# Minibinder edits against an Alphaproteobacteria toxin

The target was a toxin from an Alphaproteobacteria bacterium.

Target sequence: MTKFNVIVSPRAKRDLKDIYAYTLQSWGEKKADSYLSNIKTSFLQLLDNPKIGRERLDVQSNLRSLHVEKHVIFYKINDSVIYVLGVLHCRMDVMNYFPSSRE

Starting binder sequence: SERKLRAVLEFFDILFGVDPDSGLTDEQIAEIHKKYSAKVIKYVKENPNASVGRTAFYVLEVMEEVYKEMERVHKENQQ

Backbone model:
Amino acid sequence: MTKFNVIVSPRAKRDLKDIYAYTLQSWGEKKADSYLSNIKTSFLQLLDNPKIGRERLDVQSNLRSLHVEKHVIFYKINDSVIYVLGVLHCRMDVMNYFPSSRE
Amino acid sequence: SERKLRAVLEFFDILFGVDPDSGLTDEQIAEIHKKYSAKVIKYVKENPNASVGRTAFYVLEVMEEVYKEMERVHKENQQ
């Protein structure tokens, strides 16, 4: 059985901090705690079934998304590694988060 | 509590994941893991009234230090 690793990018970690801070300010500690717990569970789900998320060829090749309440985890799979690239609110413009390459 | 510590360390381990192509040795990775998991354990002991989520937020802050440490070690390996 192939074992996967999850690598959460520095940007995705900042997204999580921002989500917690916003949720805490807007909805209180219990909701903020619950939200982080749900995100942790989603990372564990990715480890068990990496292809559970929807393919997002509309954004980038090899990009997948997984919904968690009002947010979307964006990730890609390479070999046995799951790269979590970001965690965006579902109302955010994904193209602003993944800007077109000037390179 | 033990439940809080277990939950928080599980989160730390998920966030700690290191790219196979990081340029760090297994020993270097283990030393960084040991150092920063100890910081998380200390925080839990010193803040028994902090919620699981507040403690998880602290873990996210610790990961910024971990990232910087891994970058430093990587650069040293290139010398």
């Amino acid at each position: 059985m192939t074992k996967f690793n999850v690598i959460v990018s520095p940007r995705a970690k900042r997204d999580l901090k921002d989500i917690y801070a916003y949720t805490l300010q807007s909805w209180g500690e219990k909701k903020a705690d619950s939200y982080l717990s749900n995100i942790k569970t989603s990372f564990l789900q990715l480890l068990d079934n990496p292809k559970i998320g929807r393919e997002r060829l509309d954004v980038q090749s090899n990009l997948r998304s997984l919904h968690v309440e009002k947010h979307v985890i964006f990730y890609k799979i390479n070999d046995s590694v799951i790269y979590v690239l970001g965690v965006l609110h579902c109302r955010m413009d994904v193209m602003n988060y993944f800007p077109s390459s000037r390179e | 509590s033990e439940r809080k510590l277990r939950a928080v360390l599980e989160f730390f381990d998920i966030l700690f994941g290191v790219d196979p192509d990081s340029g760090l040795t297994d020993e270097q990775i283990a030393e960084i893991h040991k150092k920063y998991s100890a910081k998380v354990i200390k925080y839990v002991k010193e803040n028994p009234n902090a919620s699981v989520g507040r403690t998880a937020f602290y873990v996210l802050e610790v990961m910024e230090e971990v990232y910087k440490e891994m970058e430093r070690v990587h650069k040293e390996n290139q010398q």

All structures and binding effects described here were computed, and none was measured in the laboratory.

## Mutant 1: Leu60Val

For the binder carrying Leu60Val, predicted association was strongly disfavored relative to the baseline, meaning the best design so far. Leu60, in the binder's third helix, had nestled against target Lys13, Leu16 and Lys17, whereas the mutant could not be placed reliably. Valine is shorter and less suited to a helix, and probably could not fill the space between the target leucine and the lysines' hydrocarbon stems.

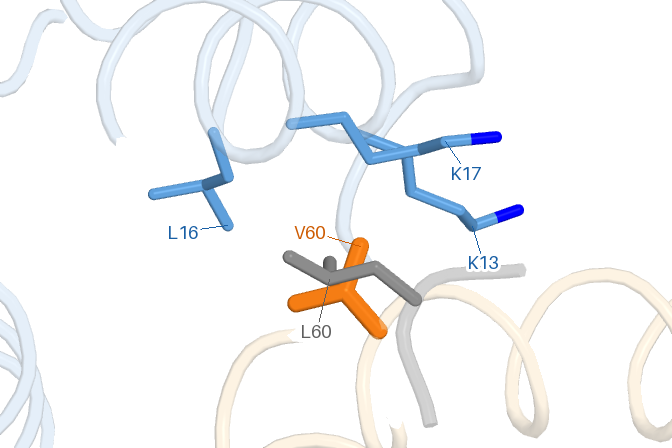
Leu60Val beside target Lys13, Leu16 and Lys17, with the old side chain gray, the new one orange and target residues blue. Throughout, dashed lines are the polar contacts of just the one model drawn; a bond that most other predictions lack is treated as absent in the text.

## Mutant 2: Glu10Asp and Phe57Met

Together, Glu10Asp and Phe57Met sharply lowered predicted affinity. In the first helix, Glu10 had formed a salt bridge with target Lys40 and touched Leu44; the shorter aspartate only grazed Lys40. In the third helix, Met57 kept phenylalanine's contacts with target Lys17 and Tyr20 and added Leu36, but offered no flat ring. Binder Leu15 also lost its hold on target Lys13, amid other rearrangements. Either edit could have been responsible.

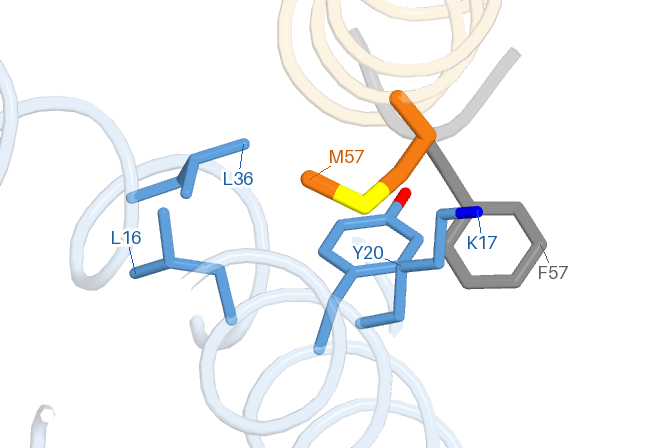
Phe57Met with target Leu16, Lys17, Tyr20 and Leu36.

## Mutant 3: Gly17Gln and Ala56Glu

The binder next received Gly17Gln and Ala56Glu. The predicted outcome was an improvement, and this mutant became the baseline. Ala56, in the third helix, had only brushed target Leu36, while glutamate reached Lys40 and formed a salt bridge. Gln17, in a loop, stayed in faint contact with the target strand at Val6 and Ile7, now also grazing Asn5. The new charge pair seemed the likelier source of the gain, although neither edit was tested alone.

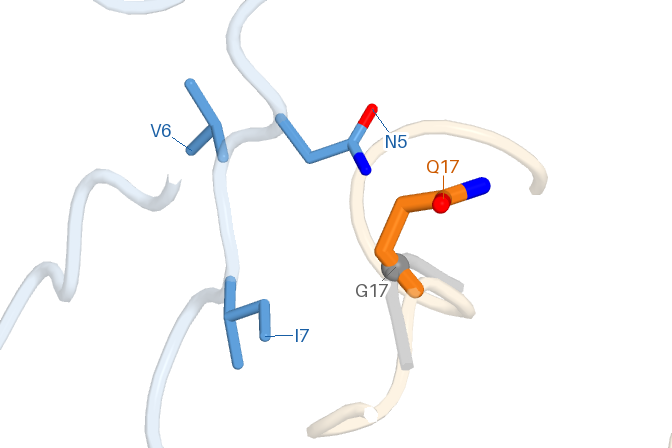
Gly17Gln with target Asn5, Val6 and Ile7.

## Mutant 4: Asp19Ser and Ser51Gln

Predicted affinity after Asp19Ser and Ser51Gln stood far below the baseline's. Both were binder loop positions: Asp19 had leaned on target Tyr83 and hydrogen-bonded to it, and Ser51 had hydrogen-bonded to target Asp33. The mutant gave no dependable complex. Shortening one polar side chain and lengthening the other may have spoiled the spacing those bonds required.

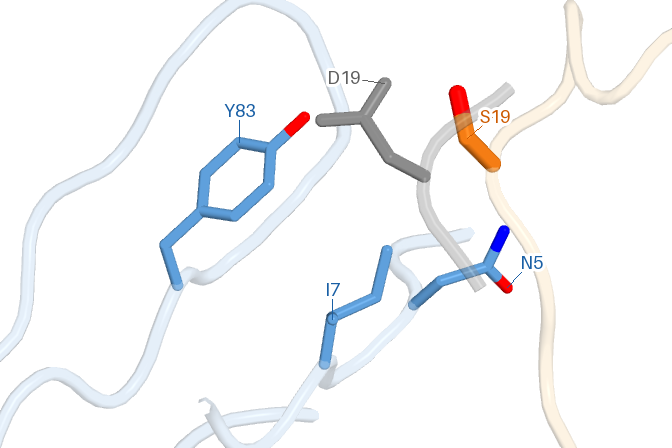
Asp19Ser with target Asn5, Ile7 and Tyr83.

## Mutant 5: Ile14Val and Arg54Lys

With Ile14Val and Arg54Lys, modelled association was heavily disfavored, and the binder's placement became uncertain. Ile14, in the first helix, had rested against target Leu44. Arg54, in the third, had made a backbone hydrogen bond with target Tyr20 and a salt bridge with Glu29. Both edits look conservative, but valine offers less nonpolar surface, and lysine lacks arginine's broad, hydrogen-bonding tip. Either loss might have mattered.

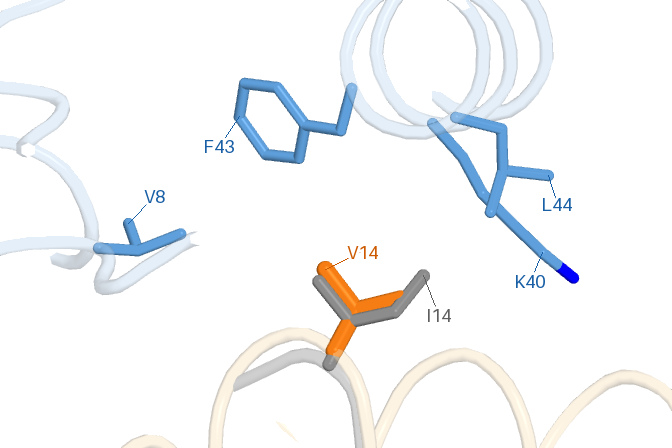
Ile14Val, laid onto the baseline's pose, with target Val8, Lys40, Phe43 and Leu44.

## Mutant 6: Met63Asp

Met63Asp cut predicted affinity steeply. Met63, in the binder's third helix, had lain against target Lys13, and no trustworthy arrangement emerged with aspartate. An acid beside a lysine can look attractive, but this position probably used the lysine's nonpolar stem. A short, charged side chain would cover that poorly and be costly to shield from water.

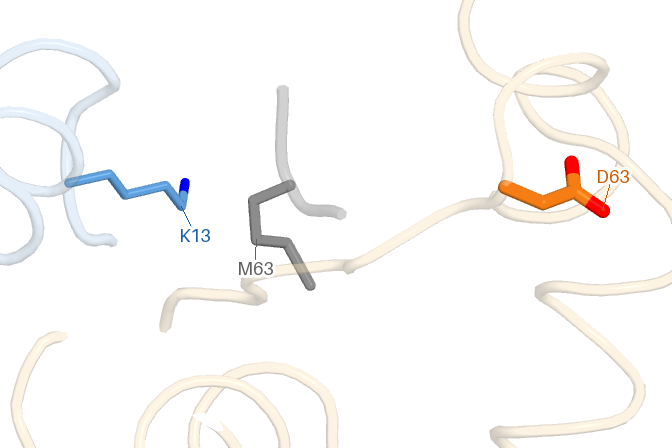
Met63Asp, laid onto the baseline's pose, with target Lys13.

## Mutant 7: Met63Gln

The same position then took the edit Met63Gln. The result was a decline in predicted binding, though a milder one than with aspartate. Glutamine, close to methionine in length, preserved the contact with target Lys13. Comparing the two mutants suggested that reach and neutrality helped, but that a polar amide was still a poorer neighbor here than methionine's greasy end.

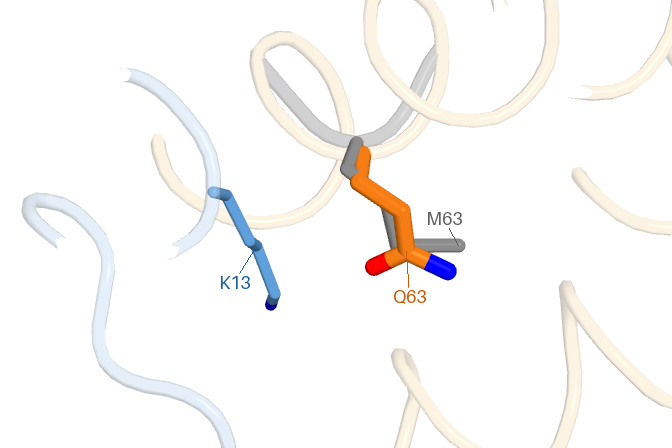
Met63Gln with target Lys13.

## Mutant 8: Glu61Met

After Glu61Met, computed affinity stood below the baseline's. This third-helix position only skimmed target Lys17, with either side chain. Next door, binder Leu60 gained contact with target Leu36 and lost it with Lys13. That shift, or the removal of an acid near a lysine, may have contributed, but the contacts gave no clear explanation.

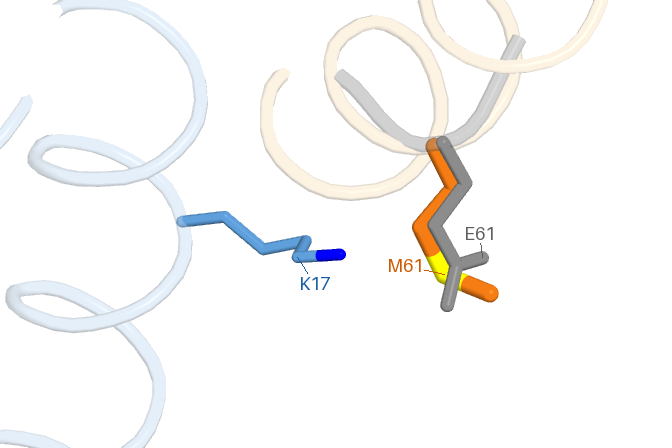
Glu61Met with target Lys17.

## Mutant 9: Ser51Glu and Arg54Leu

For the binder carrying Ser51Glu and Arg54Leu, predicted association was much less favorable than for the baseline, and no convincing complex formed in the model. Glutamate put a negative charge where the loop serine had hydrogen-bonded to target Asp33. Leucine removed the positive charge with which Arg54 had paired with target Glu29. Both edits plausibly suited this acidic patch badly, but their effects could not be separated.

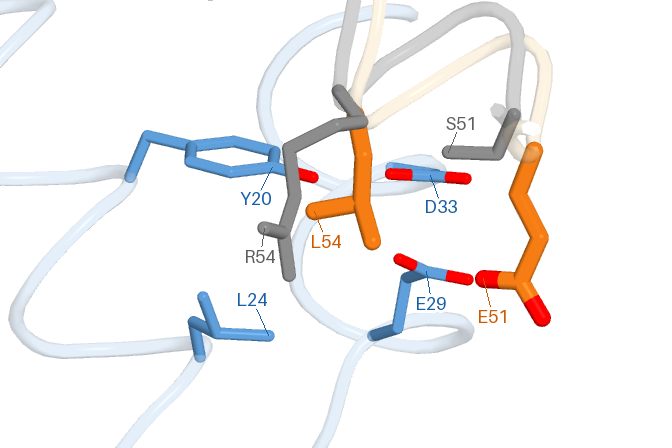
Arg54Leu and Ser51Glu, laid onto the baseline's pose, with target Tyr20, Leu24, Glu29 and Asp33.

## Mutant 10: Gln17Phe and Pro20Trp

Gln17Phe and Pro20Trp together lowered expected affinity by a wide margin. In the binder's loop, Gln17 had lightly touched target Asn5, Val6 and Ile7, and Pro20 had just reached Ile7. With the aromatics in place, the binding mode was unresolved. The rings may have crowded the target strand, or losing proline may have loosened the loop.

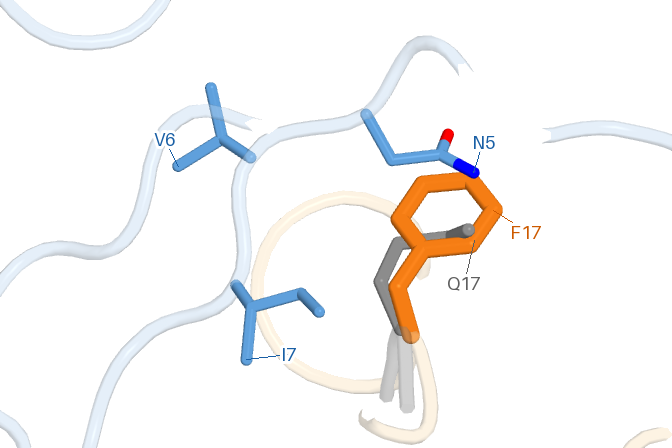
Gln17Phe with target Asn5, Val6 and Ile7.

## Mutant 11: Glu10Arg and Glu56Asp

The next edits were Glu10Arg and Glu56Asp. Predicted binding was essentially unchanged, so the baseline was kept. Arg10 gave up glutamate's salt bridge with target Lys40 and only brushed Leu44, while Asp56 retained its own bridge and settled against that lysine. Binder Ala7 also lost its backbone hydrogen bond with it. I inferred that an acid at 56 could satisfy Lys40 without help from position 10.

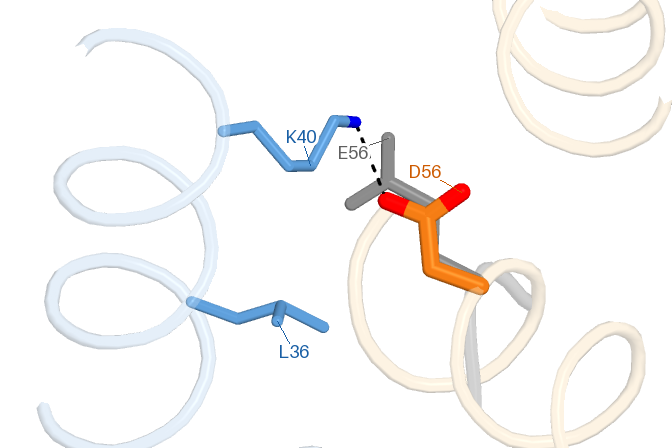
Glu56Asp with target Leu36 and Lys40.

## Mutant 12: Phe57Tyr and Met63Phe

Modelled affinity after Phe57Tyr and Met63Phe stood about level with the baseline's, and neither edit was carried forward. Tyr57 still lay against target Lys17 and Tyr20, and Phe63 against Lys13, although binder Asp19 lost its hydrogen bond to target Tyr83. Alongside the aspartate and glutamine results, this suggested that position 63 needed a sizeable nonpolar group, with some freedom of shape.

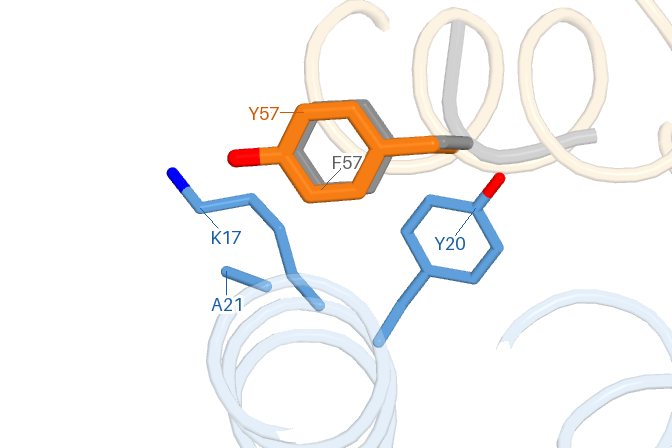
Phe57Tyr with target Lys17, Tyr20 and Ala21.

## Mutant 13: Phe11Tyr

With Phe11Tyr, computed association was strongly disfavored relative to the baseline. The ring, in the binder's first helix, met target Lys40 both before and after, while neighboring binder Glu10 lost its close packing with that lysine. So small a change in contacts hardly explained the drop. Possibly the added hydroxyl had neither room nor a hydrogen-bonding partner.

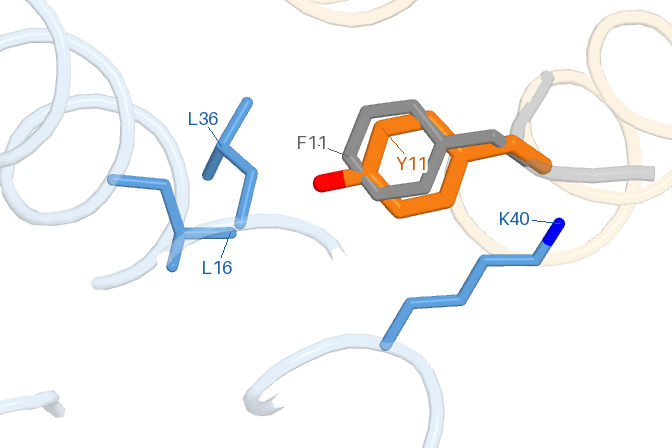
Phe11Tyr with target Leu16, Leu36 and Lys40.

## Mutant 14: Ala7Met and Glu64Tyr

Combining Ala7Met and Glu64Tyr greatly reduced predicted affinity and left no credible docked structure. Ala7, in the first helix, had made a backbone hydrogen bond with target Lys40. Glu64, in the third, had lain along target Lys17 and formed a salt bridge with it. Tyrosine could not replace that charge pairing, a plausible cause, though the extra bulk at position 7 could also have interfered.

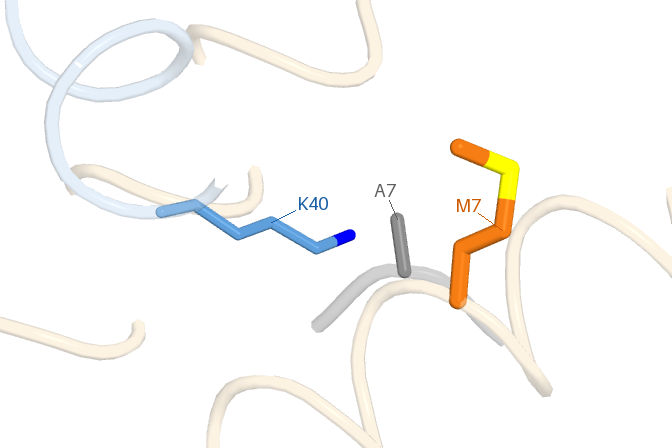
Ala7Met with target Lys40.

## Mutant 15: Ala7Glu and Glu61Trp

The binder was then given Ala7Glu and Glu61Trp. The predicted outcome was no real change, and the baseline stayed. Glu7 lost alanine's backbone bond with target Lys40 and found no lasting partner, while Trp61 made fuller contact with target Lys17 than glutamate had. Binder Phe57 also reached target Ala21, but the salt bridges from binder Glu10 to Lys40 and Arg54 to Glu29 disappeared. Gains and losses may have cancelled, and neither bridge looked indispensable.

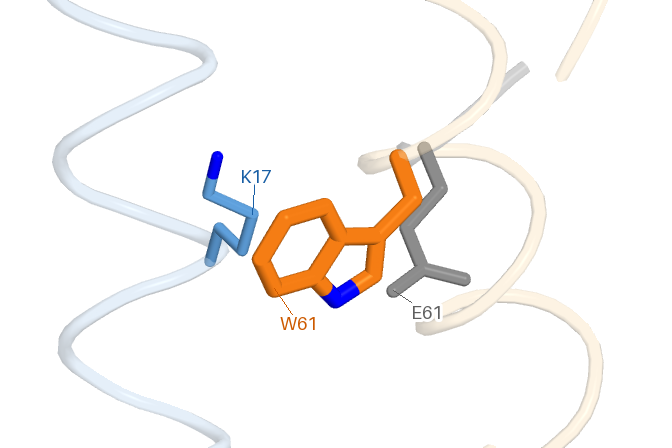
Glu61Trp with target Lys17.

## Mutant 16: Tyr67Asp

Predicted affinity after Tyr67Asp stood above the baseline's, and the edit was carried forward. Tyr67, in the third helix, had rested on target Pro10. Aspartate kept that contact and added a salt bridge with target Lys13, while binder Glu10 eased away from Lys40. Unlike aspartate at 63, a helical turn earlier, this one apparently met the lysine's charged tip while leaving Met63 to cover its stem.

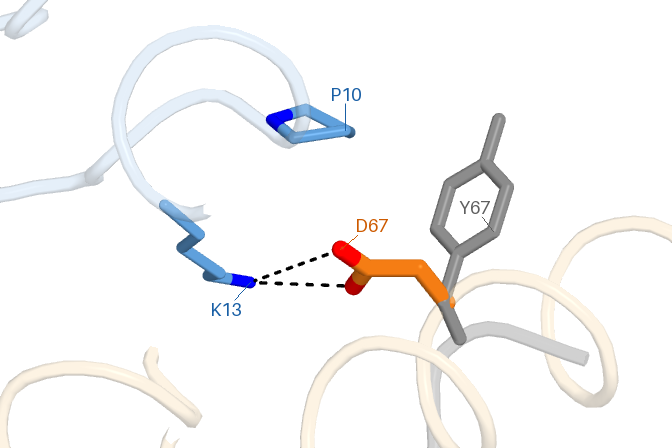
Tyr67Asp with target Pro10 and Lys13.

## The final design

Mutant 16 was the best design overall, carrying Gly17Gln, Ala56Glu and Tyr67Asp. It was predicted to bind better than the starting design, with a confidently modelled interface.

Final binder sequence: SERKLRAVLEFFDILFQVDPDSGLTDEQIAEIHKKYSAKVIKYVKENPNASVGRTEFYVLEVMEEVDKEMERVHKENQQ

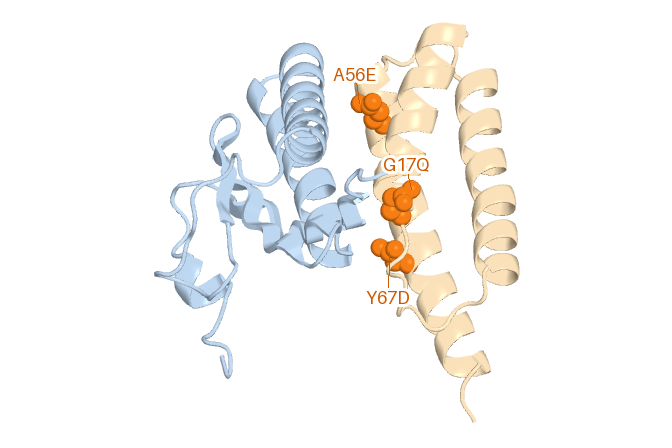
The whole final complex, with the target pale blue, the binder pale orange and the side chains that differ from the start shown as orange spheres.

## What this target wants

The predictions favored treating target Lys13, Lys17 and Lys40 as both nonpolar surfaces and charges. On the binder, the nonpolar contacts came from leucine at 60, methionine or perhaps phenylalanine at 63, an aromatic ring at 57 beside target Tyr20, and phenylalanine at 11. Binder Leu15, never varied, held target Val8 and Lys13. Acids supplied the charge pairing: binder Glu56 with Lys40, Glu64 with Lys17 and Asp67 with Lys13, only the last being tested by a single edit.

Near target Glu29 and Asp33, the models favored keeping the binder's small, polar Ser51 and its Arg54, although that evidence came from paired edits. Binder positions 7 and 10 seemed more forgiving, depending on the accompanying edit.

The predictions argued against valine at 60, polar side chains at 63, tyrosine at 11 and methionine at 61, and against bulky aromatics at loop positions 17 and 20 together. Overall, they favored adding acids within reach of the lysines' tips while preserving the nonpolar cover along their stems.